Side-chain substitutions in a minibinder against ribulose-phosphate 3-epimerase

The surface this binder covers, on ribulose-phosphate 3-epimerase from Campylobacterales, is a stretch of loops and helices where hydrophobic side chains lie among polar and charged ones. The binder is a 72-residue minibinder that lays two helices across it. Nothing here comes from measurement: the structures and the effects on binding are all predicted.

Target sequence: MQIAPSLLSADFMRLQESLHPLQQADFFHIDVMDGHFVPNLTFGPCVLKNLKQYYNTPLDVHLMVENPLFFIDLYKDLQPAFITLHIENTPHLHRSVHYIKSLGIKAGLSLNPATSLEGLDYIIQDLDLVLLMSVNPGFGGQKFLPLVLDKLQAFKKRFPNYQGVLEVDGGINLQNASLLASCGANLLVVGSYLFNHQDPKNALLELQAIS

Starting binder: SAAEREVQRLMGRIRGLYAQINRTMREHGTTPEAVARLFRLYDQITAIWEQMLETVAADARRRAIEEGRPPS

Computed backbone of the complex, before any changes:
């Protein structure tokens, strides 16, 4: 199982101390929030550039912003592994996905818990990543919404030829991670479970060992 | 702590600057003049992030001295 620790759950006052035991993660998940699409703020590109001086871990960038095209331009020079847009606020999906890909960056789309899979029907073949939210975006510490398990199963039925990443974010722990894996998720975003764990390094290794 | 309060204050300033970026894009789109304004607003955001990074680094050095460790 691939694991992306969510830096939203890291202590910004002790960011290097928080990330050090997690540096062998498959990605660092970066929630980009502008305080308008969602009510919170997170790291700007200069903070991430600073982190890249210390860690080689690839970046998994998730844009939760009112104006996604402007933010793609802000983050493009970091050359993240992924830039993921919300389907709900991207009026030119095909253009935006292909713009990300034209920069040499893998493109993703995320769906809020209540958002239907039907919106993916004409874009799925262009996607490198689909993110299914198991919480509503913008707030940390929310409980896992089990409806994502049904949505994963529906996704596999609807898109049997999809070969990209199937990512889940929100309220993930060791117990529900095994369920998510059995339903076809192959990248898990994990926040407070890892950062608040007594032994974050071994918790990461246990999650990565899920087959 | 005083460092945590300063970081929270600086976050509030960044939120205000993103509001101006979002308003500029809604009202003026991406004309050359609007894009120039967006980059000036982003430069201010970058400067505040750099100030927050220094605030955190200074706090870490102070904690190390209080614990008897060499500052890093």
């Amino acid at each position: 199982m691939q694991i992306a620790p969510s830096l939203l759950s890291a202590d910004f006052m002790r960011l290097q101390e928080s990330l050090h035991p997690l540096q062998q993660a498959d990605f660092f998940h970066i929630d980009v929030m502008d305080g308008h699409f969602v009510p919170n703020l997170t790291f700007g590109p200069c903070v991430l550039k600073n982190l890249k001086q210390y860690y080689n871990t690839p970046l998994d960038v998730h844009l939760m912003v009112e104006n996604p095209l402007f933010f793609i331009d802000l983050y493009k020079d970091l050359q993240p592994a992924f830039i993921t847009l919300h389907i709900e606020n991207t009026p030119h999906l095909h253009r935006s996905v292909h713009y990300i890909k034209s920069l040499g960056i893998k493109a993703g789309l995320s769906l809020n818990p209540a958002t239907s899979l039907e919106g993916l029907d004409y874009i799925i073949q262009d996607l490198d990543l689909v993110l299914l939210m198991s919480v509503n975006p913008g707030f940390g510490g929310q409980k896992f919404l089990p409806l994502v398990l049904d949505k994963l199963q529906a996704f596999k039925k609807r898109f049997p030829n999809y070969q990209g990443v199937l990512e889940v974010d929100g309220g993930i722990n060791l117990q529900n991670a095994s369920l998510l894996a059995s339903c076809g998720a192959n990248l898990l975003v994990v926040g407070s479970y890892l950062f608040n764990h007594q032994d974050p390094k071994n918790a990461l290794l246990e999650l990565q060992a899920i087959s | 702590s005083a460092a945590e309060r300063e970081v929270q204050r600086l976050m509030g300033r960044i939120r205000g600057l993103y509001a101006q970026i979002n308003r500029t894009m809604r009202e003026h789109g991406t004309t050359p003049e609007a894009v120039a304004r967006l980059f000036r607003l982003y430069d201010q955001i970058t400067a505040i992030w750099e100030q927050m990074l220094e605030t955190v680094a200074a706090d870490a050095r102070r904690r190390a001295i209080e614990e008897g460790r060499p500052p890093s």

At the start, binder helix 1 runs from target F12 and M13, past target L41 and D34, to target E66 and F70. Helix 2 returns over target P45, C46 and V47 and reaches target R14 and E17. Each candidate is made from, and compared with, the best design so far, which I call the reference. Residues belong to the binder unless I mark them as the target's.

For the A3->F variant, we'd expect binding to be weaker than the reference's. A3, at the beginning of helix 1, only grazes target M13. The candidate has no reliably modelled pose, so the contacts can't tell us what goes against the much larger ring.

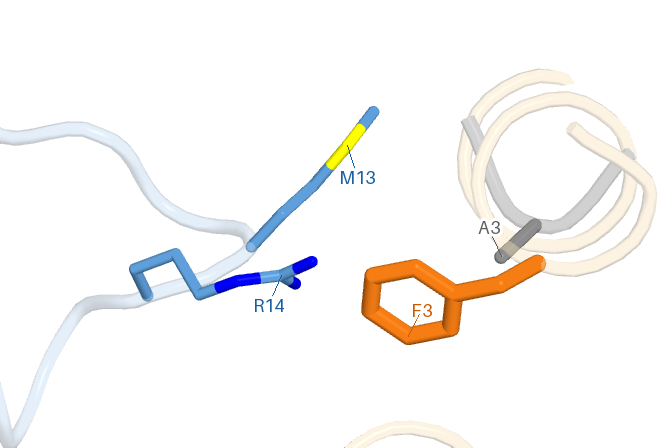
A3->F near target M13 and R14, with the old side chain gray, the new one orange and target residues blue, as in all the close-ups. These views use one predicted model apiece and draw its polar contacts as dashes; some don't hold up in repeat predictions, and the text doesn't count them.

The predicted effect of M25->F on binding is neutral. Methionine and phenylalanine both rest against target N67 and F70 from this helix 1 position. Elsewhere, R15 gains a hydrogen bond to the backbone of target P39 and N22 meets target H36, while A19 loses its backbone hydrogen bond to that histidine. These shifts may offset one another, and a tie leaves the reference unchanged.

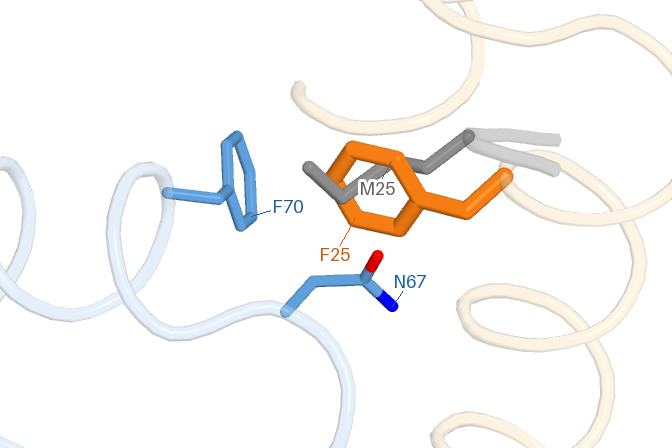
M25->F with target N67 and F70.

The binder is next changed by R15->Y, with no net effect on computed binding. R15, in helix 1, lies against target L41. Tyrosine keeps that contact, reaches target G35 and H36, and hydrogen bonds to the glycine's backbone. A fuller set of contacts doesn't necessarily make a better design, and R15 stays.

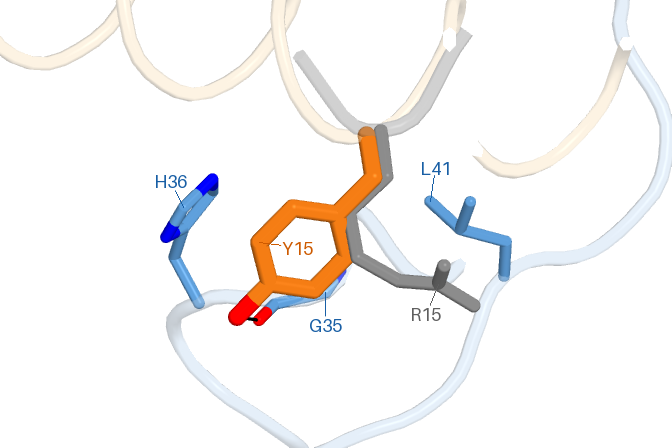
R15->Y with target G35, H36 and L41.

Within the binder, A3->T + I14->L + Y18->F + V56->E decreases the predicted affinity for the target. In the reference, A3 grazes target M13, I14 touches target L41, Y18 sits against target D34, L41 and F71, and V56 in helix 2 covers target F12 and M13. No dependable pose emerges for the candidate. Putting a carboxylate on the greasy patch under V56 is a plausible cost, but any of the four substitutions could contribute.

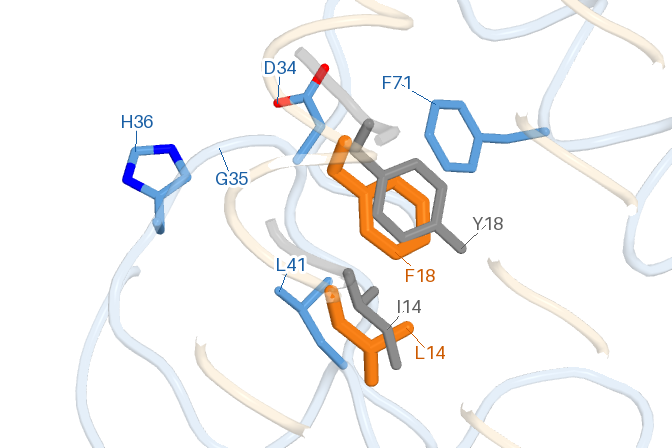
Y18->F and I14->L with target D34, G35, H36, L41 and F71.

Modelled binding, given D59->W, stays level. D59, late in helix 2, touches target M13. Tryptophan spreads over both target M13 and R14, while R63 stops packing against that arginine. The big ring seems mostly to take over a contact the binder already had.

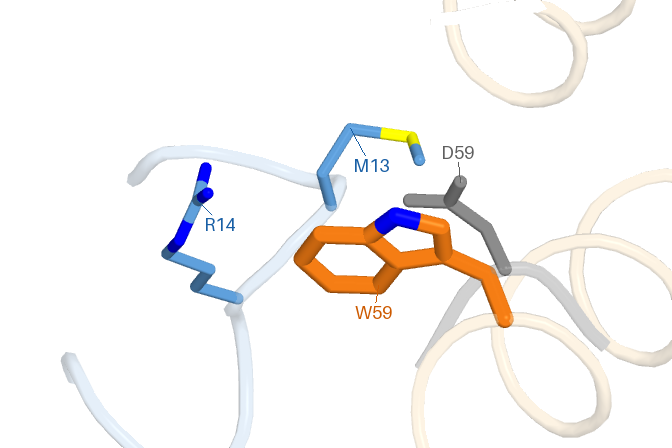
D59->W with target M13 and R14.

For the Y18->W variant, we'd expect binding on par with the reference's. The larger ring keeps target F71 but trades target D34 and L41 for target L74. Its helix 1 neighbours give something up too: A19 loses its backbone hydrogen bond to target H36, and N22 loses its packing against target E66 and its hydrogen bond to target N67. The new hydrophobic contact may just cover those losses.

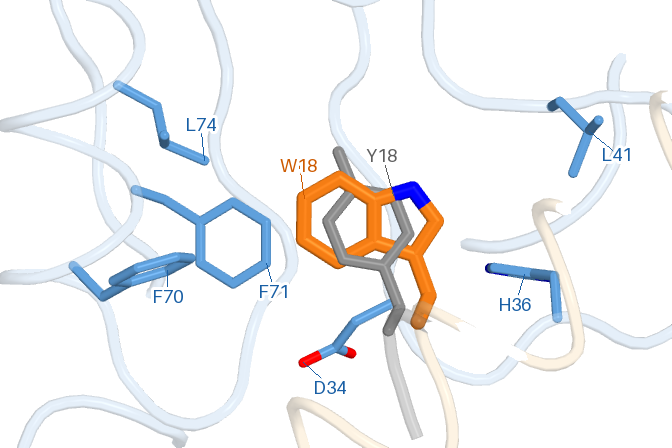
Y18->W with target D34, L41, F71 and L74 among the residues drawn.

The effect of W49->E on predicted binding is positive. W49, in the middle of helix 2, lies across target F12, T42, F43, G44, C46 and V47. Glutamate retains only target G44, C46 and V47, but adds a hydrogen bond to the backbone of that glycine, and L53 now reaches target N50. My inference is that this loop's exposed backbone rewards a hydrogen-bond acceptor, and that less bulk may let the helix settle differently. This candidate becomes the reference.

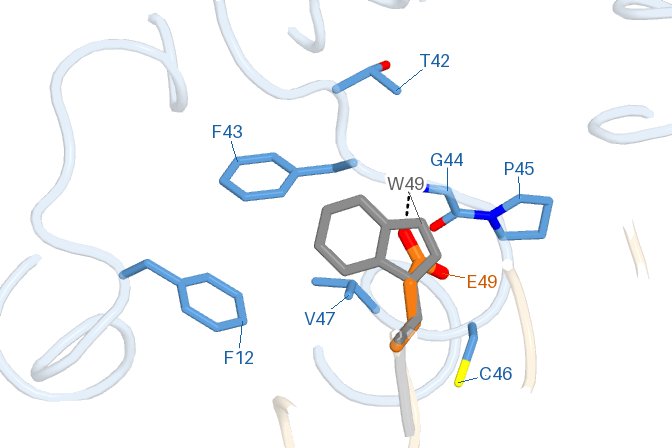
W49->E with target F12 and the target stretch from T42 to V47.

The binder is then changed by Y18->Q + N22->L + M25->F + E49->W, and predicted binding is impaired. In the current reference, Y18 leans on target D34 and F71, whereas glutamine only brushes target M33, D34 and T42. Leucine at 22 still touches target D34 but can't make asparagine's hydrogen bonds to it. F25 keeps target N67 and F70. W49 recovers its broad footprint and forfeits the bond to target G44.

R15 also picks up target P39, and L53 target F12, without rescuing the candidate. Undoing the favourable substitution at 49 probably accounts for some of the loss, though 18 and 22 may share in it.

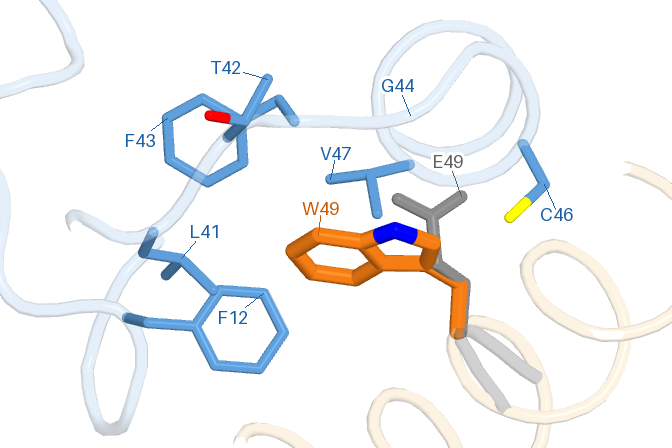
E49->W with target F12, L41, T42, F43, G44, C46 and V47.

The Y42->L substitution does not appreciably alter the binder's computed affinity. From helix 2, tyrosine contacts target P45 and L74, while leucine contacts target F70 and L74. Far away, E4 comes close to the like-charged target D11. Either side chain apparently offers enough hydrophobic surface for this patch, and Y42 is retained.

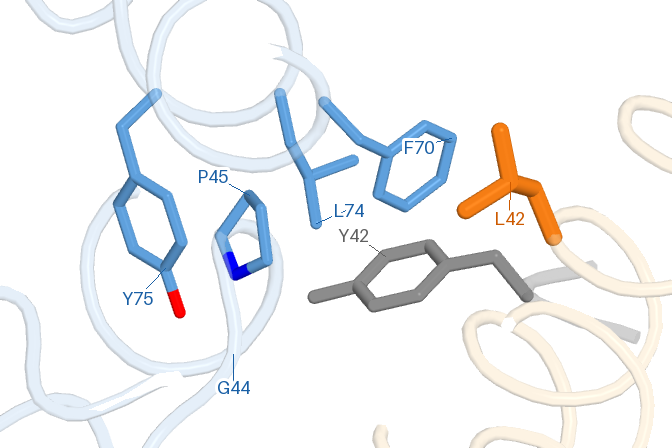
Y42->L with target G44, P45, F70, L74 and Y75.

Given D59->V, predicted binding holds level. Aspartate touches target M13, and valine makes no lasting contact with the target. Since tryptophan also ties here, position 59 appears to contribute little whether its contact grows or disappears.

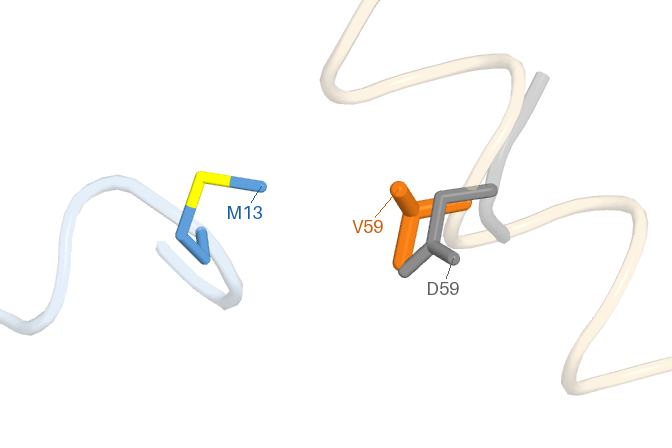
D59->V with target M13.

For the M11->K variant, we'd expect weaker binding than the reference's. M11, in helix 1, nestles against target L41, which lysine hardly reaches. The likely reason is that a leucine surface suits a nonpolar partner, while lysine's charged tip prefers water. Similar length and flexibility don't make the two interchangeable.

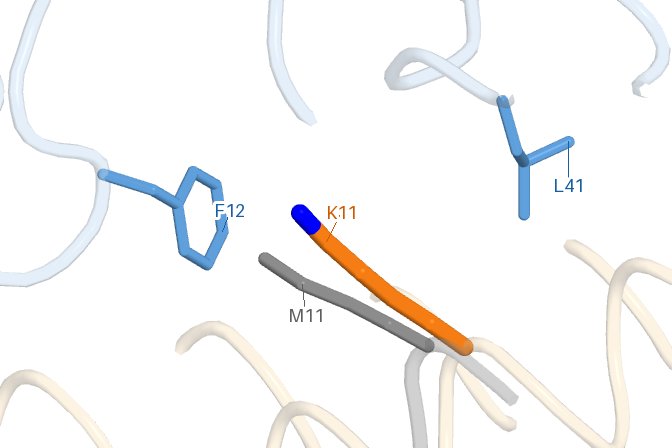
M11->K with target F12 and L41.

The computed effect of A19->K + Y42->I + E49->Q + L53->F on binding is strongly negative. In the reference, A19 has no steady partner, Y42 lies on target P45 and L74, E49 bonds to the backbone of target G44, and L53 meets target V47 and N50. The candidate can't be placed on the target with confidence. Disturbing three helix 2 contact positions together may be too much, but no single substitution can be blamed.

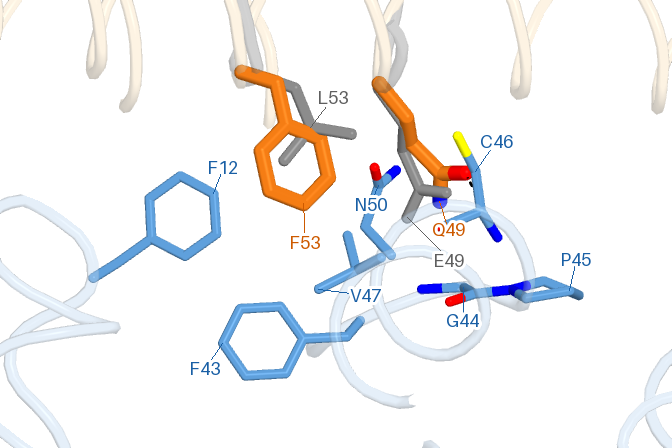
E49->Q and L53->F with target residues including G44, C46, V47 and N50.

With the binder changed by N22->T, no net effect on binding is expected. Asparagine hydrogen bonds to both the side chain and the backbone of target D34. Threonine preserves that bonding with less packing, which probably explains the tie. N22 stays in the reference.

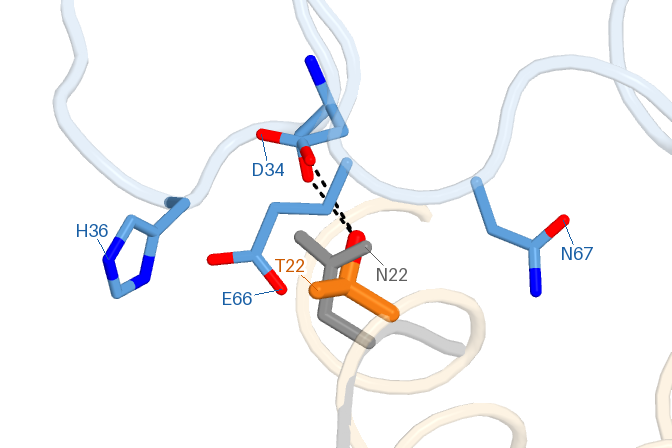
N22->T with target D34, H36, E66 and N67.

The L53->Y substitution decreases the binder's modelled affinity. Leucine contacts target V47 and N50, and tyrosine keeps only the asparagine. Along helix 2, Y42 also loses target P45 and E49 loses target V47. That pattern suggests the longer, more polar ring fits poorly and nudges the helix away from its hydrophobic partners.

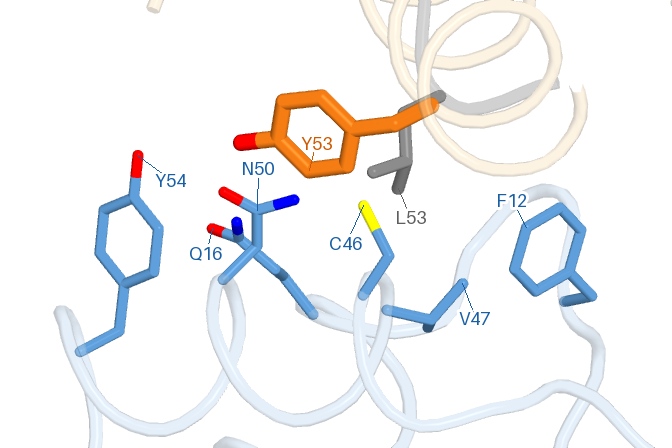
L53->Y with target residues including C46, V47 and N50.

Given Y18->M + N22->I + M25->F + D59->I, predicted binding rises sharply. M18 keeps tyrosine's contacts with target D34 and F71 and adds target L41. I22 gives up the hydrogen bonds to target D34 and instead fits against target D34, H36 and E66. Position 25 shifts from target N67 and F70 to target E66 and N67, and position 59 lets go of target M13. On helix 2, Y42 gains target F70 and L53 gains target C46. E49 packs against target F43 in place of target G44 and V47, while keeping its backbone hydrogen bond partner.

M25->F alone ties on an earlier reference, as do other substitutions at 59, so I suspect a better nonpolar fit at 18 and 22. Neither is isolated, though, and the credit belongs to the set. All four are carried into the new reference.

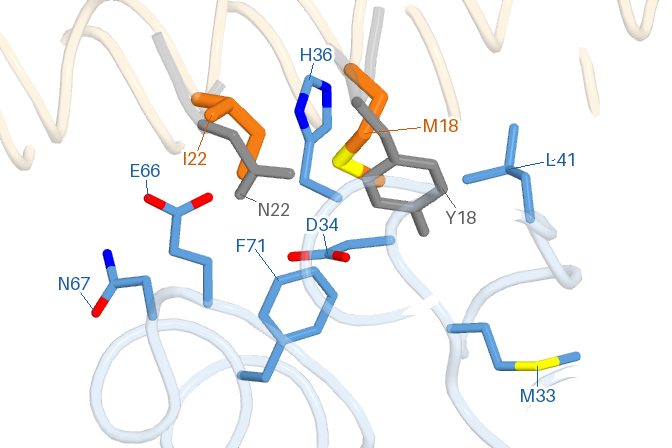
N22->I and Y18->M with target residues including D34, H36, L41, E66 and F71.

For M11->F + I22->L + T46->E + E49->W, we'd expect far weaker binding than the reference's. F11 leaves target L41 and F43 for target F12. Where isoleucine fits against target D34, H36 and E66, leucine only skims target D34, G35 and E66. T46 touches target C46, and glutamate adds target G44 and P45 plus a hydrogen bond to the cysteine's backbone. W49 again spreads widely but lacks the bond to target G44.

Elsewhere, F25 gains target F70 and E50 gains target C46, but V7, M18 and M52 lose target F12, L41 and F43, respectively. A looser hold on those hydrophobic loop residues may be the cost, although the individual effects can't be separated.

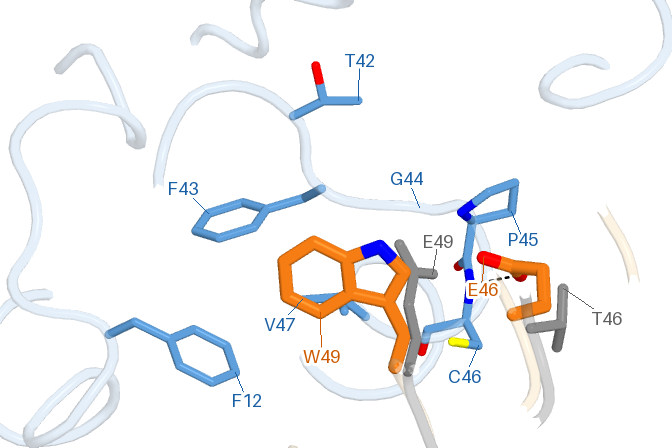
E49->W and T46->E with target F12 and the target stretch from T42 to V47.

The predicted effect of E50->R on binding is strongly negative. Either side chain at this helix 2 position scarcely touches target C46, so direct contacts don't explain the result. Further off, M11 swaps target F43 for target F12, M18 loses target D34 and I22 loses target H36, while F25 and E49 gain packing against target F70 and G44, respectively. Reversing the charge may shift how the whole binder sits, but that is a guess.

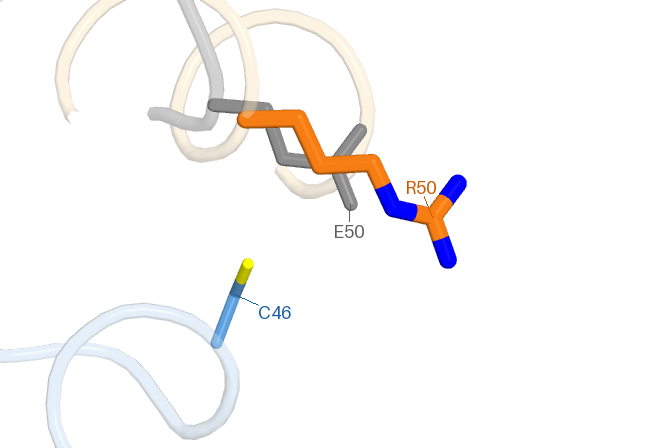
E50->R with target C46.

The binder is changed by L38->A, and what follows is enhanced predicted binding. Leucine and alanine, early in helix 2, both contact target F70, but with alanine present F25 reaches that ring too. Trimming one side chain plausibly makes room for the two aromatic rings to meet. This candidate becomes the reference.

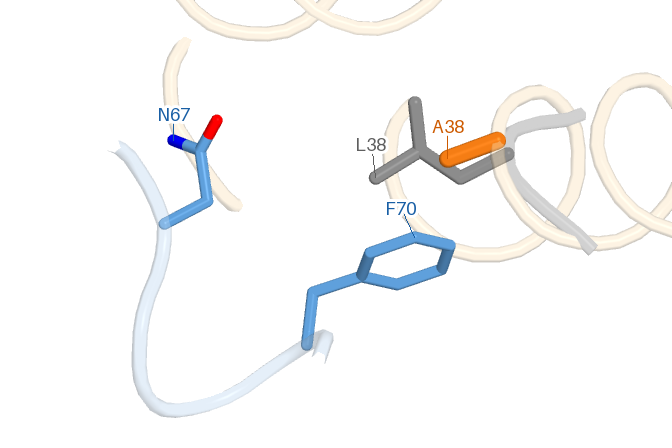
L38->A with target N67 and F70.

That last reference is the best design overall. It carries Y18->M + N22->I + M25->F + L38->A + W49->E + D59->I, has a confidently modelled interface, and is predicted to bind far better than the start.

Final binder: SAAEREVQRLMGRIRGLMAQIIRTFREHGTTPEAVARAFRLYDQITAIEEQMLETVAAIARRRAIEEGRPPS

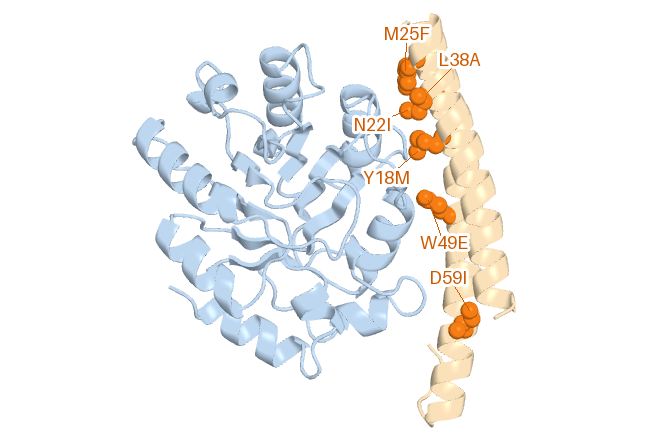
The whole final complex, with the target pale blue, the binder pale orange and the side chains that differ from the start as orange spheres.

Against this target, the predictions favor a mostly hydrophobic face with a few well-placed polar groups. On helix 1, M11, I14, R15 and M18 gather around target L41, and I22 lies against target H36 and E66. Methionine at 18 and isoleucine at 22 are supported only as part of a set. Around target F70, the favored arrangement is a small residue at 38 among aromatic F25, F39 and Y42, with leucine tolerated at 42 on an earlier reference. Nonpolar V7, M52 and V56 cover the patch at target F12 and M13, and L53 covers target C46 and V47.

Among the polar groups, the clearest preference is glutamate over tryptophan at 49, where it bonds to the backbone of target G44. R26 and R63 form salt bridges with target E66 and E17, though neither is varied here, and position 59 is permissive. The predictions argue against lysine at 11, phenylalanine at 3, tyrosine at 53 and especially arginine at 50, and against choosing a larger side chain simply because it touches more of the target.